# Designing a nanobody against molybdopterin synthase sulfur carrier subunit

The target is the molybdopterin synthase sulfur carrier subunit.

Target sequence: MRILYFAWLRQRTGTGMEQVTLPEQVQTVGDLVEWLRTRSPGHARAFAELKTVRAAVNQTYVKLDHSVADGDEVAFFPPVTGG

Starting nanobody, numbered sequentially rather than by an antibody scheme: DVQLVESGGGLVQPGGSLRLSCAASGFIFSIDHMGWFRQAPGKEREFIGSIFVADGVAFYAVSEKGRFTISRDNSKNTLYLQMNSLRPEDTAVYYCAASIDDDGDYTSYWGQGTLVTVSS

Predicted structure:
């Protein structure tokens, strides 16, 4: 799986992209966020408030309950509107 | 401050195409991403998609995938929405929005909108 970080998520995680192999317990975008929070203090800070984070799978906006697989590209970014 | 001005709206026949523009001016160097929204009469504002300024990568709402394309010309600081295969249901005021990000604290700016009417 390829993970992209945009805007302040890129700054907090310290990278614009990372390649990962999903653990078996990661089935949804929400599961992925929980797992990513454990990778570094920057990741934990980036995902601290989920209301400020949006996700896309293969360039389509999705909700946190959307399924993910190792072949997907997942992007994390802030919403266009504040808040 | 950032100013956004949409243009390119008008009357188009069903099945036609239209390209909207959004010119950004003012304090544009802090813009992280821009997006398109629309609001049909009597309906809530609907998100279409967004694009990140530094990368030029676009993301779309599920409902608009395949018919609409978002792009940006960095040299002109102009956001575009290419709309194809237009339907009467696409009739709406189309808005451009921009976000300035300051470490998770950000301000959003909106244009005044441009009307698109799809009718025979």
């Amino acid at each position: 799986m390829r993970i992209l970080y945009f805007a302040w998520l890129r700054q907090r995680t310290g990278t614009g992209m990372e390649q990962v192999t999903l653990p078996e317990q990661v089935q949804t975008v929400g599961d992925l966020v929980e797992w990513l929070r454990t990778r570094s203090p920057g990741h934990a800070r980036a995902f601290a408030e989920l209301k400020t984070v949006r996700a896309a799978v293969n360039q389509t906006y999705v909700k946190l309950d959307h399924s993910v697989a190792d072949g997907d590209e997942v992007a994390f970014f802030p919403p266009v509107t504040g808040g | 401050d950032v100013q956004l001005v949409e243009s390119g709206g008008g009357l188009v026949q069903p099945g036609g195409s239209l390209r909207l523009s959004c010119a950004a001016s003012g304090f544009i160097f802090s813009i992280d991403h821009m997006g398109w929204f629309r609001q049909a009469p009597g309906k809530e504002r609907e998100f279409i998609g967004s694009i990140f300024v530094a990368d030029g990568v676009a993301f779309y709402a599920v409902s608009e995938k395949g018919r609409f394309t978002i792009s940006r010309d960095n040299s002109k600081n102009t956001l575009y929405l290419q709309m194809n295969s237009l339907r009467p249901e696409d009739t709406a005021v189309y808005y451009c929005a921009a976000s300035i990000d300051d470490d998770g604290d950000y301000t959003s700016y909106w244009g005044q909108g441009t009307l698109v009417t799809v009718s025979s």

All structures and binding changes here are predictions from a computational model, not measurements.

## CDR2 and the surface around target F6

The first step substitutes V57W in the binder's CDR2. Against the starting design, it likely wins on binding by a wide margin. Valine touches only target F6, whereas tryptophan spreads across target L4, F6, Q59 and A75 and forms a hydrogen bond to target E73. The indole seems well matched to this site, offering a broad face to nonpolar strand residues and an NH group to the nearby carboxylate.

Other contacts shift too: binder A58 gains a backbone hydrogen bond to target Q59, binder F47 and F59 reach target V80, and binder F59 leaves target F6. The variant becomes the parent sequence, the best design so far and the one on which each new substitution is made.

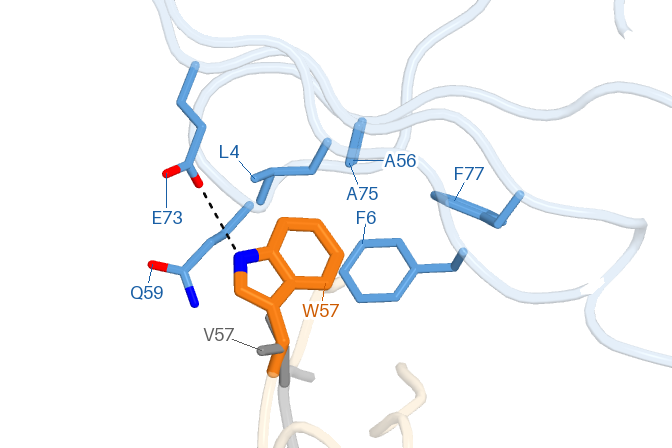
V57W is shown with the old side chain in gray, the new one in orange, and target residues, including L4, F6, Q59, E73 and A75, in blue. Only one of the repeated predictions is pictured each time, with dashes for its possible hydrogen bonds; the text goes by what most predictions agree on, which may be fewer bonds.

For the D55E variant, also in CDR2, the interface is predicted to bind better. Both aspartate and glutamate rest against target F6 and form a salt bridge with R10, in a target helix, so the contacts alone do not explain the gain. The extra methylene may let the charges meet with less strain. E55 joins W57 in the parent sequence.

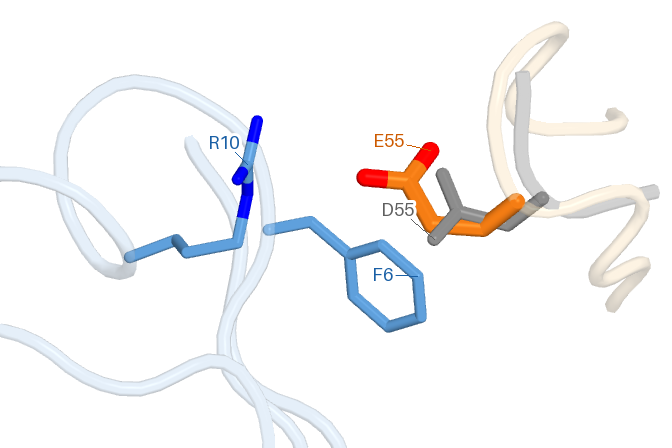
D55E is shown beside target F6 and R10.

F52K, in the same loop, is expected to make the binder hold the target far less tightly. The phenylalanine lies against two aromatic strand residues of the target, F6 and F77. The lysine variant cannot be placed on the target with confidence, so its contacts are unknown. A flexible, charged chain is probably a poor replacement for a ring in such nonpolar surroundings, and F52 stays.

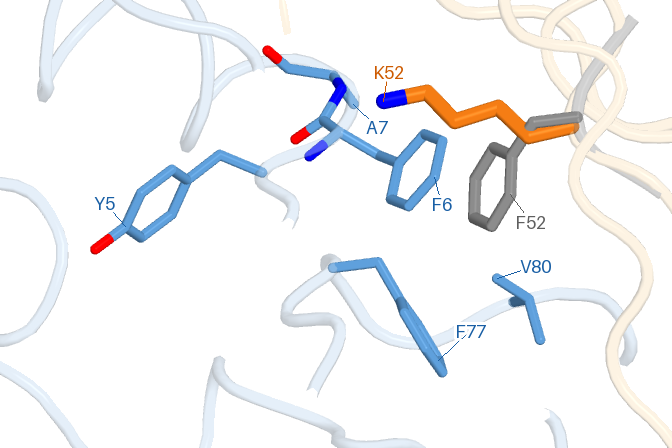
F52K is overlaid on the parent's pose, near target F6, A7, F77 and V80.

## CDR1 at the target's tail, and CDR2 on its strands

With H33R in place in CDR1, modelled binding is stronger than for the parent sequence. In the parent, histidine touches target V80 and hydrogen-bonds to the backbone of target T81. Arginine keeps the V80 contact but bonds to the backbone of target P78, while binder W110, in the framework, gains a contact with target G82. Backbone carbonyls in this C-terminal tail can accept hydrogen bonds, and a long, flexible donor may reach them at a better angle. R33 is carried forward.

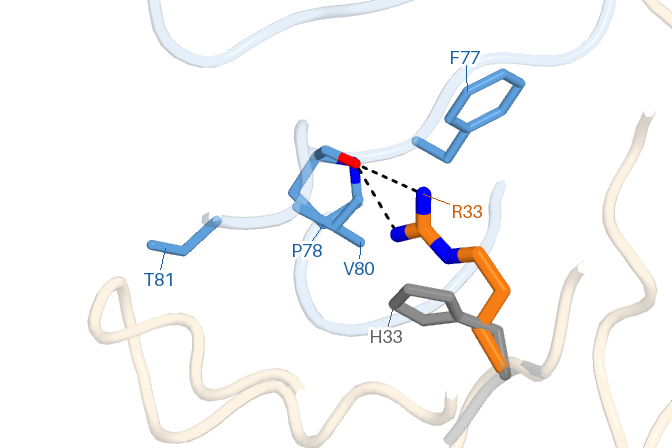
H33R is shown with target F77, P78, V80 and T81.

Against the updated parent sequence, W57I likely loses on binding. Isoleucine retains only target F6, giving up target L4, Q59 and A75 and the hydrogen bond to E73. Binder F59 picks up contacts with target F6 and A75, but these apparently do not replace the indole. Nonpolar character alone seems insufficient here, and W57 is retained.

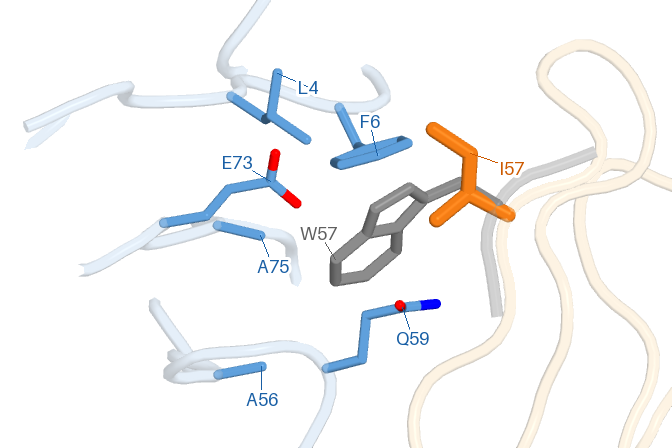
W57I is shown among target L4, F6, Q59, E73 and A75.

For the R33Y variant, predicted binding is much worse. Tyrosine still leans on target V80, but the hydrogen bond to the target P78 backbone disappears. Although its hydroxyl is a donor, the rigid ring may hold that group out of position. The parent keeps R33.

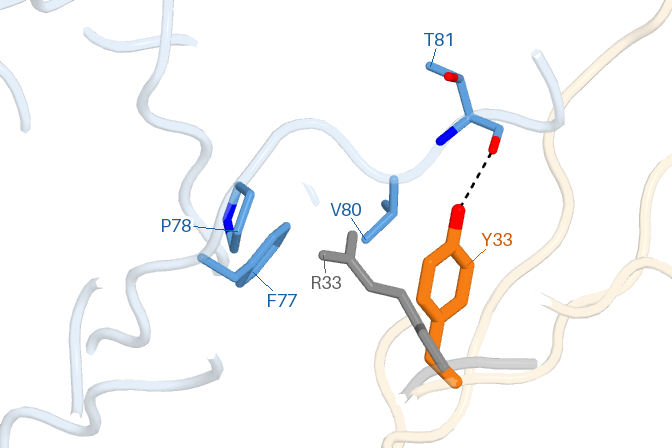
R33Y is shown beside target F77, P78, V80 and T81.

The next step, R33Q, is predicted to loosen the binder's grip. Glutamine only grazes target P78 and V80, where arginine makes a backbone hydrogen bond and a steady contact. Binder S108 gains a contact with target T81 without making up the difference. The amide may simply be too short to do the arginine's job, and it is not adopted.

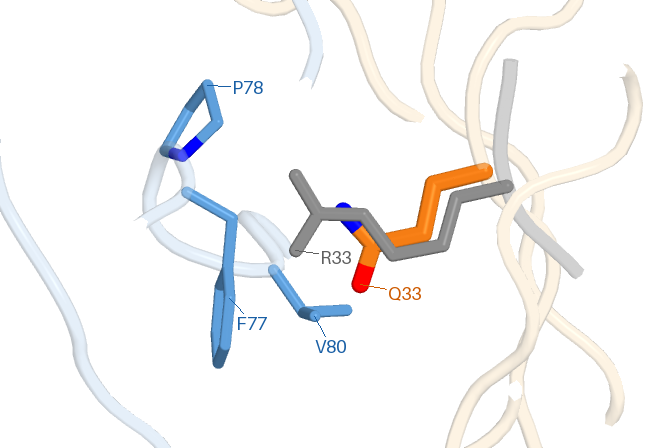
R33Q is shown with target F77, P78 and V80.

With R33W in place, computed binding is weaker than for the parent sequence. Tryptophan preserves the contact with target V80 but makes no hydrogen bond to target P78. The ring system that suits binder position 57 thus seems less useful against the tail, where placing a donor may matter more than covering surface. Arginine stays.

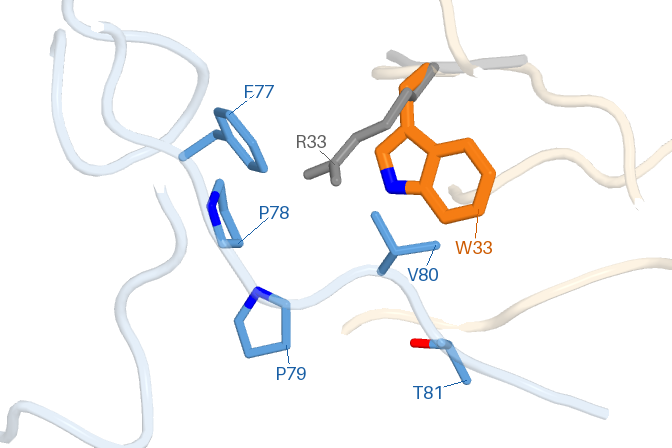
R33W is shown along the target stretch from F77 to T81.

## CDR3 beside target W8

Against the parent sequence, D101Y in CDR3 likely ties on binding. Aspartate touches W8, in a target helix, and tyrosine does the same. Pairing aromatic rings can be favorable, but here it brings no further partner and no evident benefit, so D101 remains.

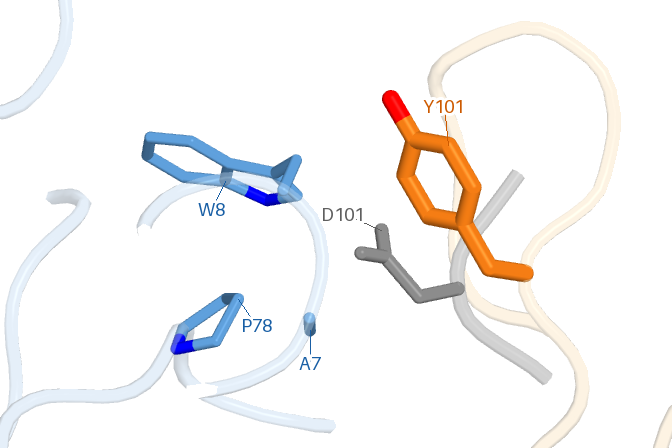
D101Y is shown near target A7, W8 and P78.

For the D101A variant, the interface is predicted to bind about as well as before. Alanine makes no lasting contact with the target, so the contact with target W8 is lost at no apparent cost. This suggests that it contributes little. The parent sequence is unchanged.

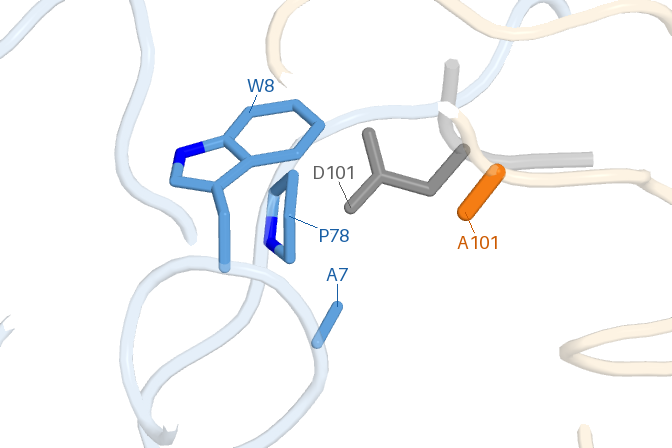
D101A is shown with target A7, W8 and P78.

D101R is expected to leave the binder sticking much as it did. Arginine lies against target W8, as aspartate does, and binder F47 gains a contact with target G83. Since even reversing the charge makes little difference, this position probably feels no strong electrostatic pull from the target. The substitution is not kept.

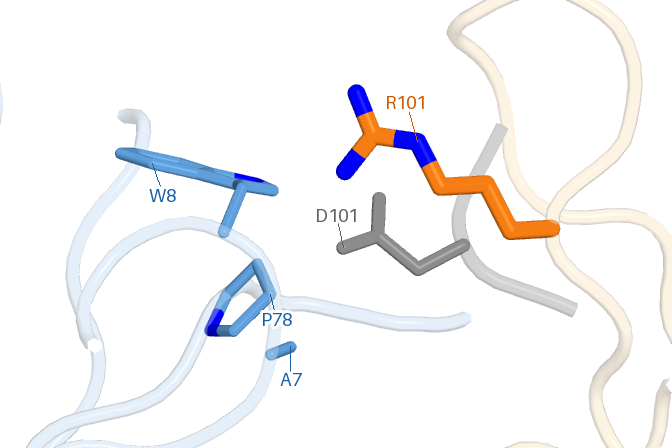
D101R is shown beside target A7, W8 and P78.

## Across the three binding loops

With F59N in place in CDR2, predicted binding is far weaker than for the parent sequence. Binder F59 sits among target A56, Q59, Y61 and F77, spanning strand and loop residues. The asparagine variant yields no reliable bound arrangement, so new contacts cannot be assigned. A small polar amide presumably cannot cover this largely nonpolar patch, and the phenylalanine is retained.

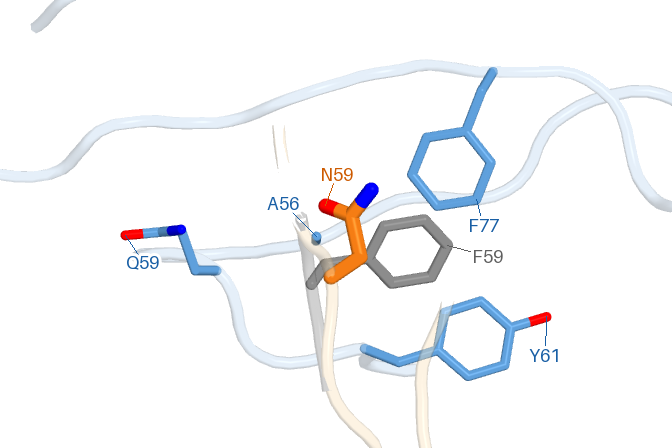
F59N is overlaid on the parent's pose, with target A56, Q59, Y61 and F77.

Compared with the parent sequence, R33L in CDR1 likely loses on binding. Leucine meets target V80, but its side chain has no donor for the target P78 backbone. Tyrosine, glutamine, tryptophan and leucine all lack that bond and all fall behind arginine, which supports its importance, although the contacts do not explain why tyrosine costs the most. R33 stays.

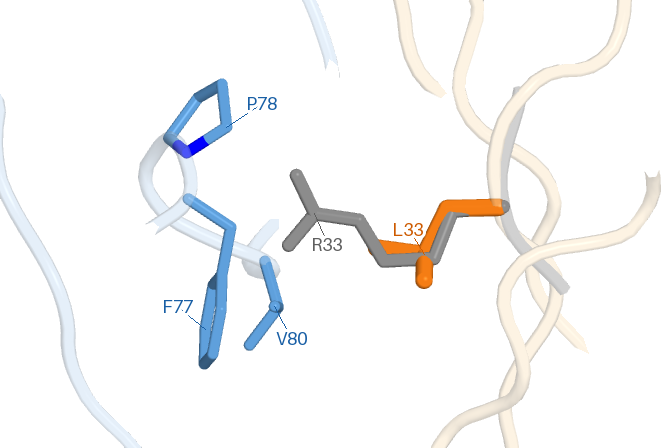
R33L is shown near target F77, P78 and V80.

For the W57R variant, the modelled interface binds far worse. Arginine keeps target F6 and forms a salt bridge with target E73, but it loses target L4, Q59 and A75 and brings its positive charge close to target R2. Binder S50 gains a hydrogen bond to target Y61, and binder F59 reaches target F6 and A75. Lost coverage and charge repulsion plausibly outweigh these gains, so a salt bridge has to be judged with its surroundings. The parent keeps W57.

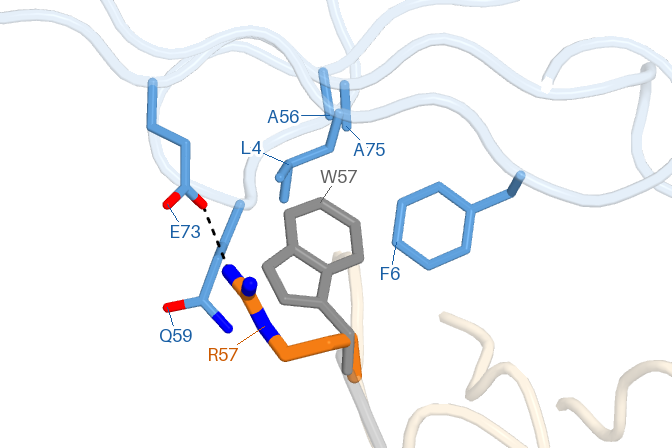
W57R is shown among target L4, F6, Q59, E73 and A75.

D101M in CDR3 is predicted to leave the binder's hold about the same. Unlike aspartate, methionine does not settle against target W8, nor does it find another steady partner. Acidic, basic, aromatic, small and flexible nonpolar side chains therefore appear nearly interchangeable here, and D101 is left in place.

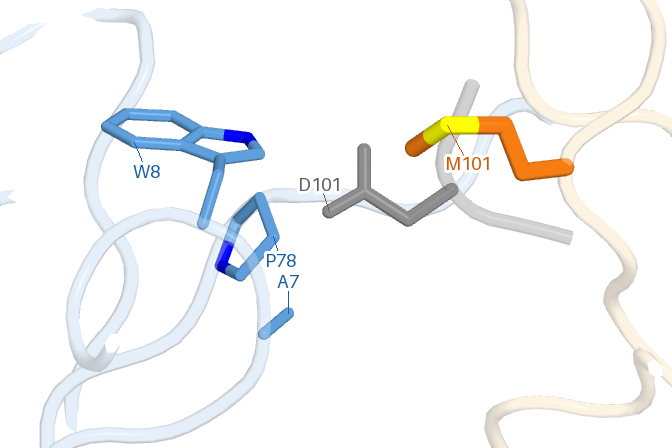
D101M is shown with target A7, W8 and P78.

With F52V in place, computed binding is much weaker than for the parent sequence. Valine still touches target F6 but no longer reaches target F77. Because this substitution adds no charge, it suggests that the lysine result also reflects loss of the ring, which is large enough to engage both target aromatics. F52 is retained.

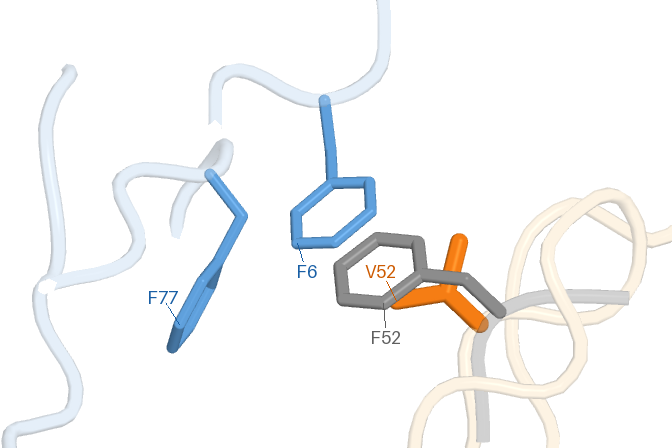
F52V is shown beside target F6 and F77.

Against the parent sequence, W57L likely loses on binding. Like valine and isoleucine, leucine contacts only target F6, missing the indole's wider coverage and its hydrogen bond to target E73. Elsewhere, binder F37 reaches target V80, binder S50 hydrogen-bonds to target Y61, and binder F59 touches target F6. These adjustments apparently do not compensate, and W57 stays.

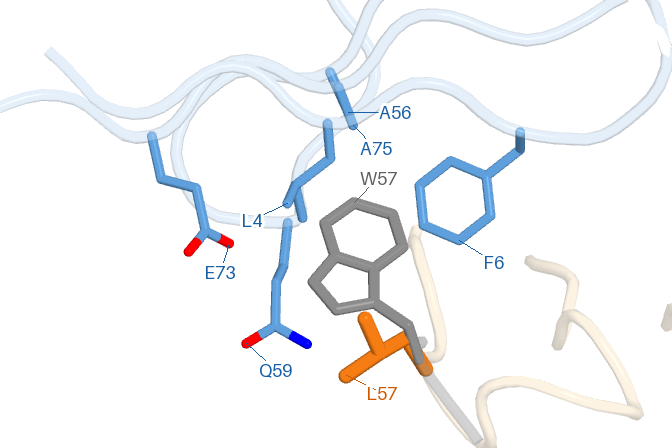
W57L is shown with target L4, F6, Q59, E73 and A75.

## The interface as a whole

The best design in the series carries H33R, D55E and V57W. Its interface is modelled with confidence, and it is predicted to bind far better than the starting nanobody.

Final sequence: DVQLVESGGGLVQPGGSLRLSCAASGFIFSIDRMGWFRQAPGKEREFIGSIFVAEGWAFYAVSEKGRFTISRDNSKNTLYLQMNSLRPEDTAVYYCAASIDDDGDYTSYWGQGTLVTVSS

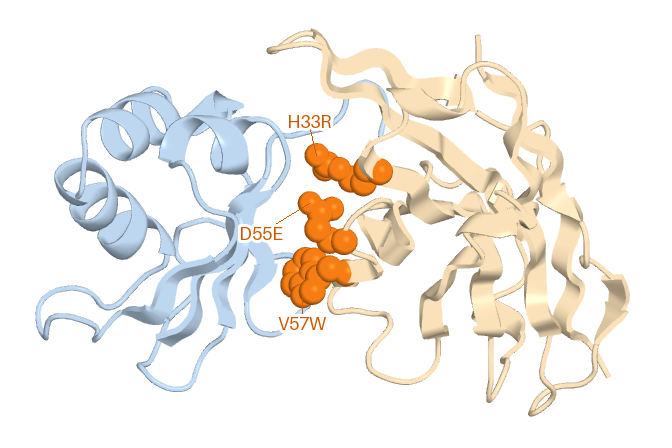
The final complex is shown with the target in pale blue, the binder in pale orange, and the side chains introduced by H33R, D55E and V57W as orange spheres.

The predictions favor a binder that covers the target's strands with large aromatic side chains from CDR2. Binder F52 spans target F6 and F77, binder F59 covers target A56, Q59, Y61 and F77, and binder W57 combines broad contact around target F6 with a hydrogen bond to E73. Beside them, the backbone of binder Y60 pairs with that of target Q59 and Y61, although no step tests this contact.

Two polar positions complete the fit. At binder position 55, glutamate is favored over aspartate opposite target R10. At binder position 33, the preference is for arginine, a long donor that reaches the target P78 backbone while resting on V80. Binder position 101 tolerates every replacement tried and gains from none.

The predictions argue against smaller side chains at binder positions 52, 57 and 59, against positive charge at 52 or 57, and against replacing R33 with a residue that touches the target's tail without hydrogen-bonding to it.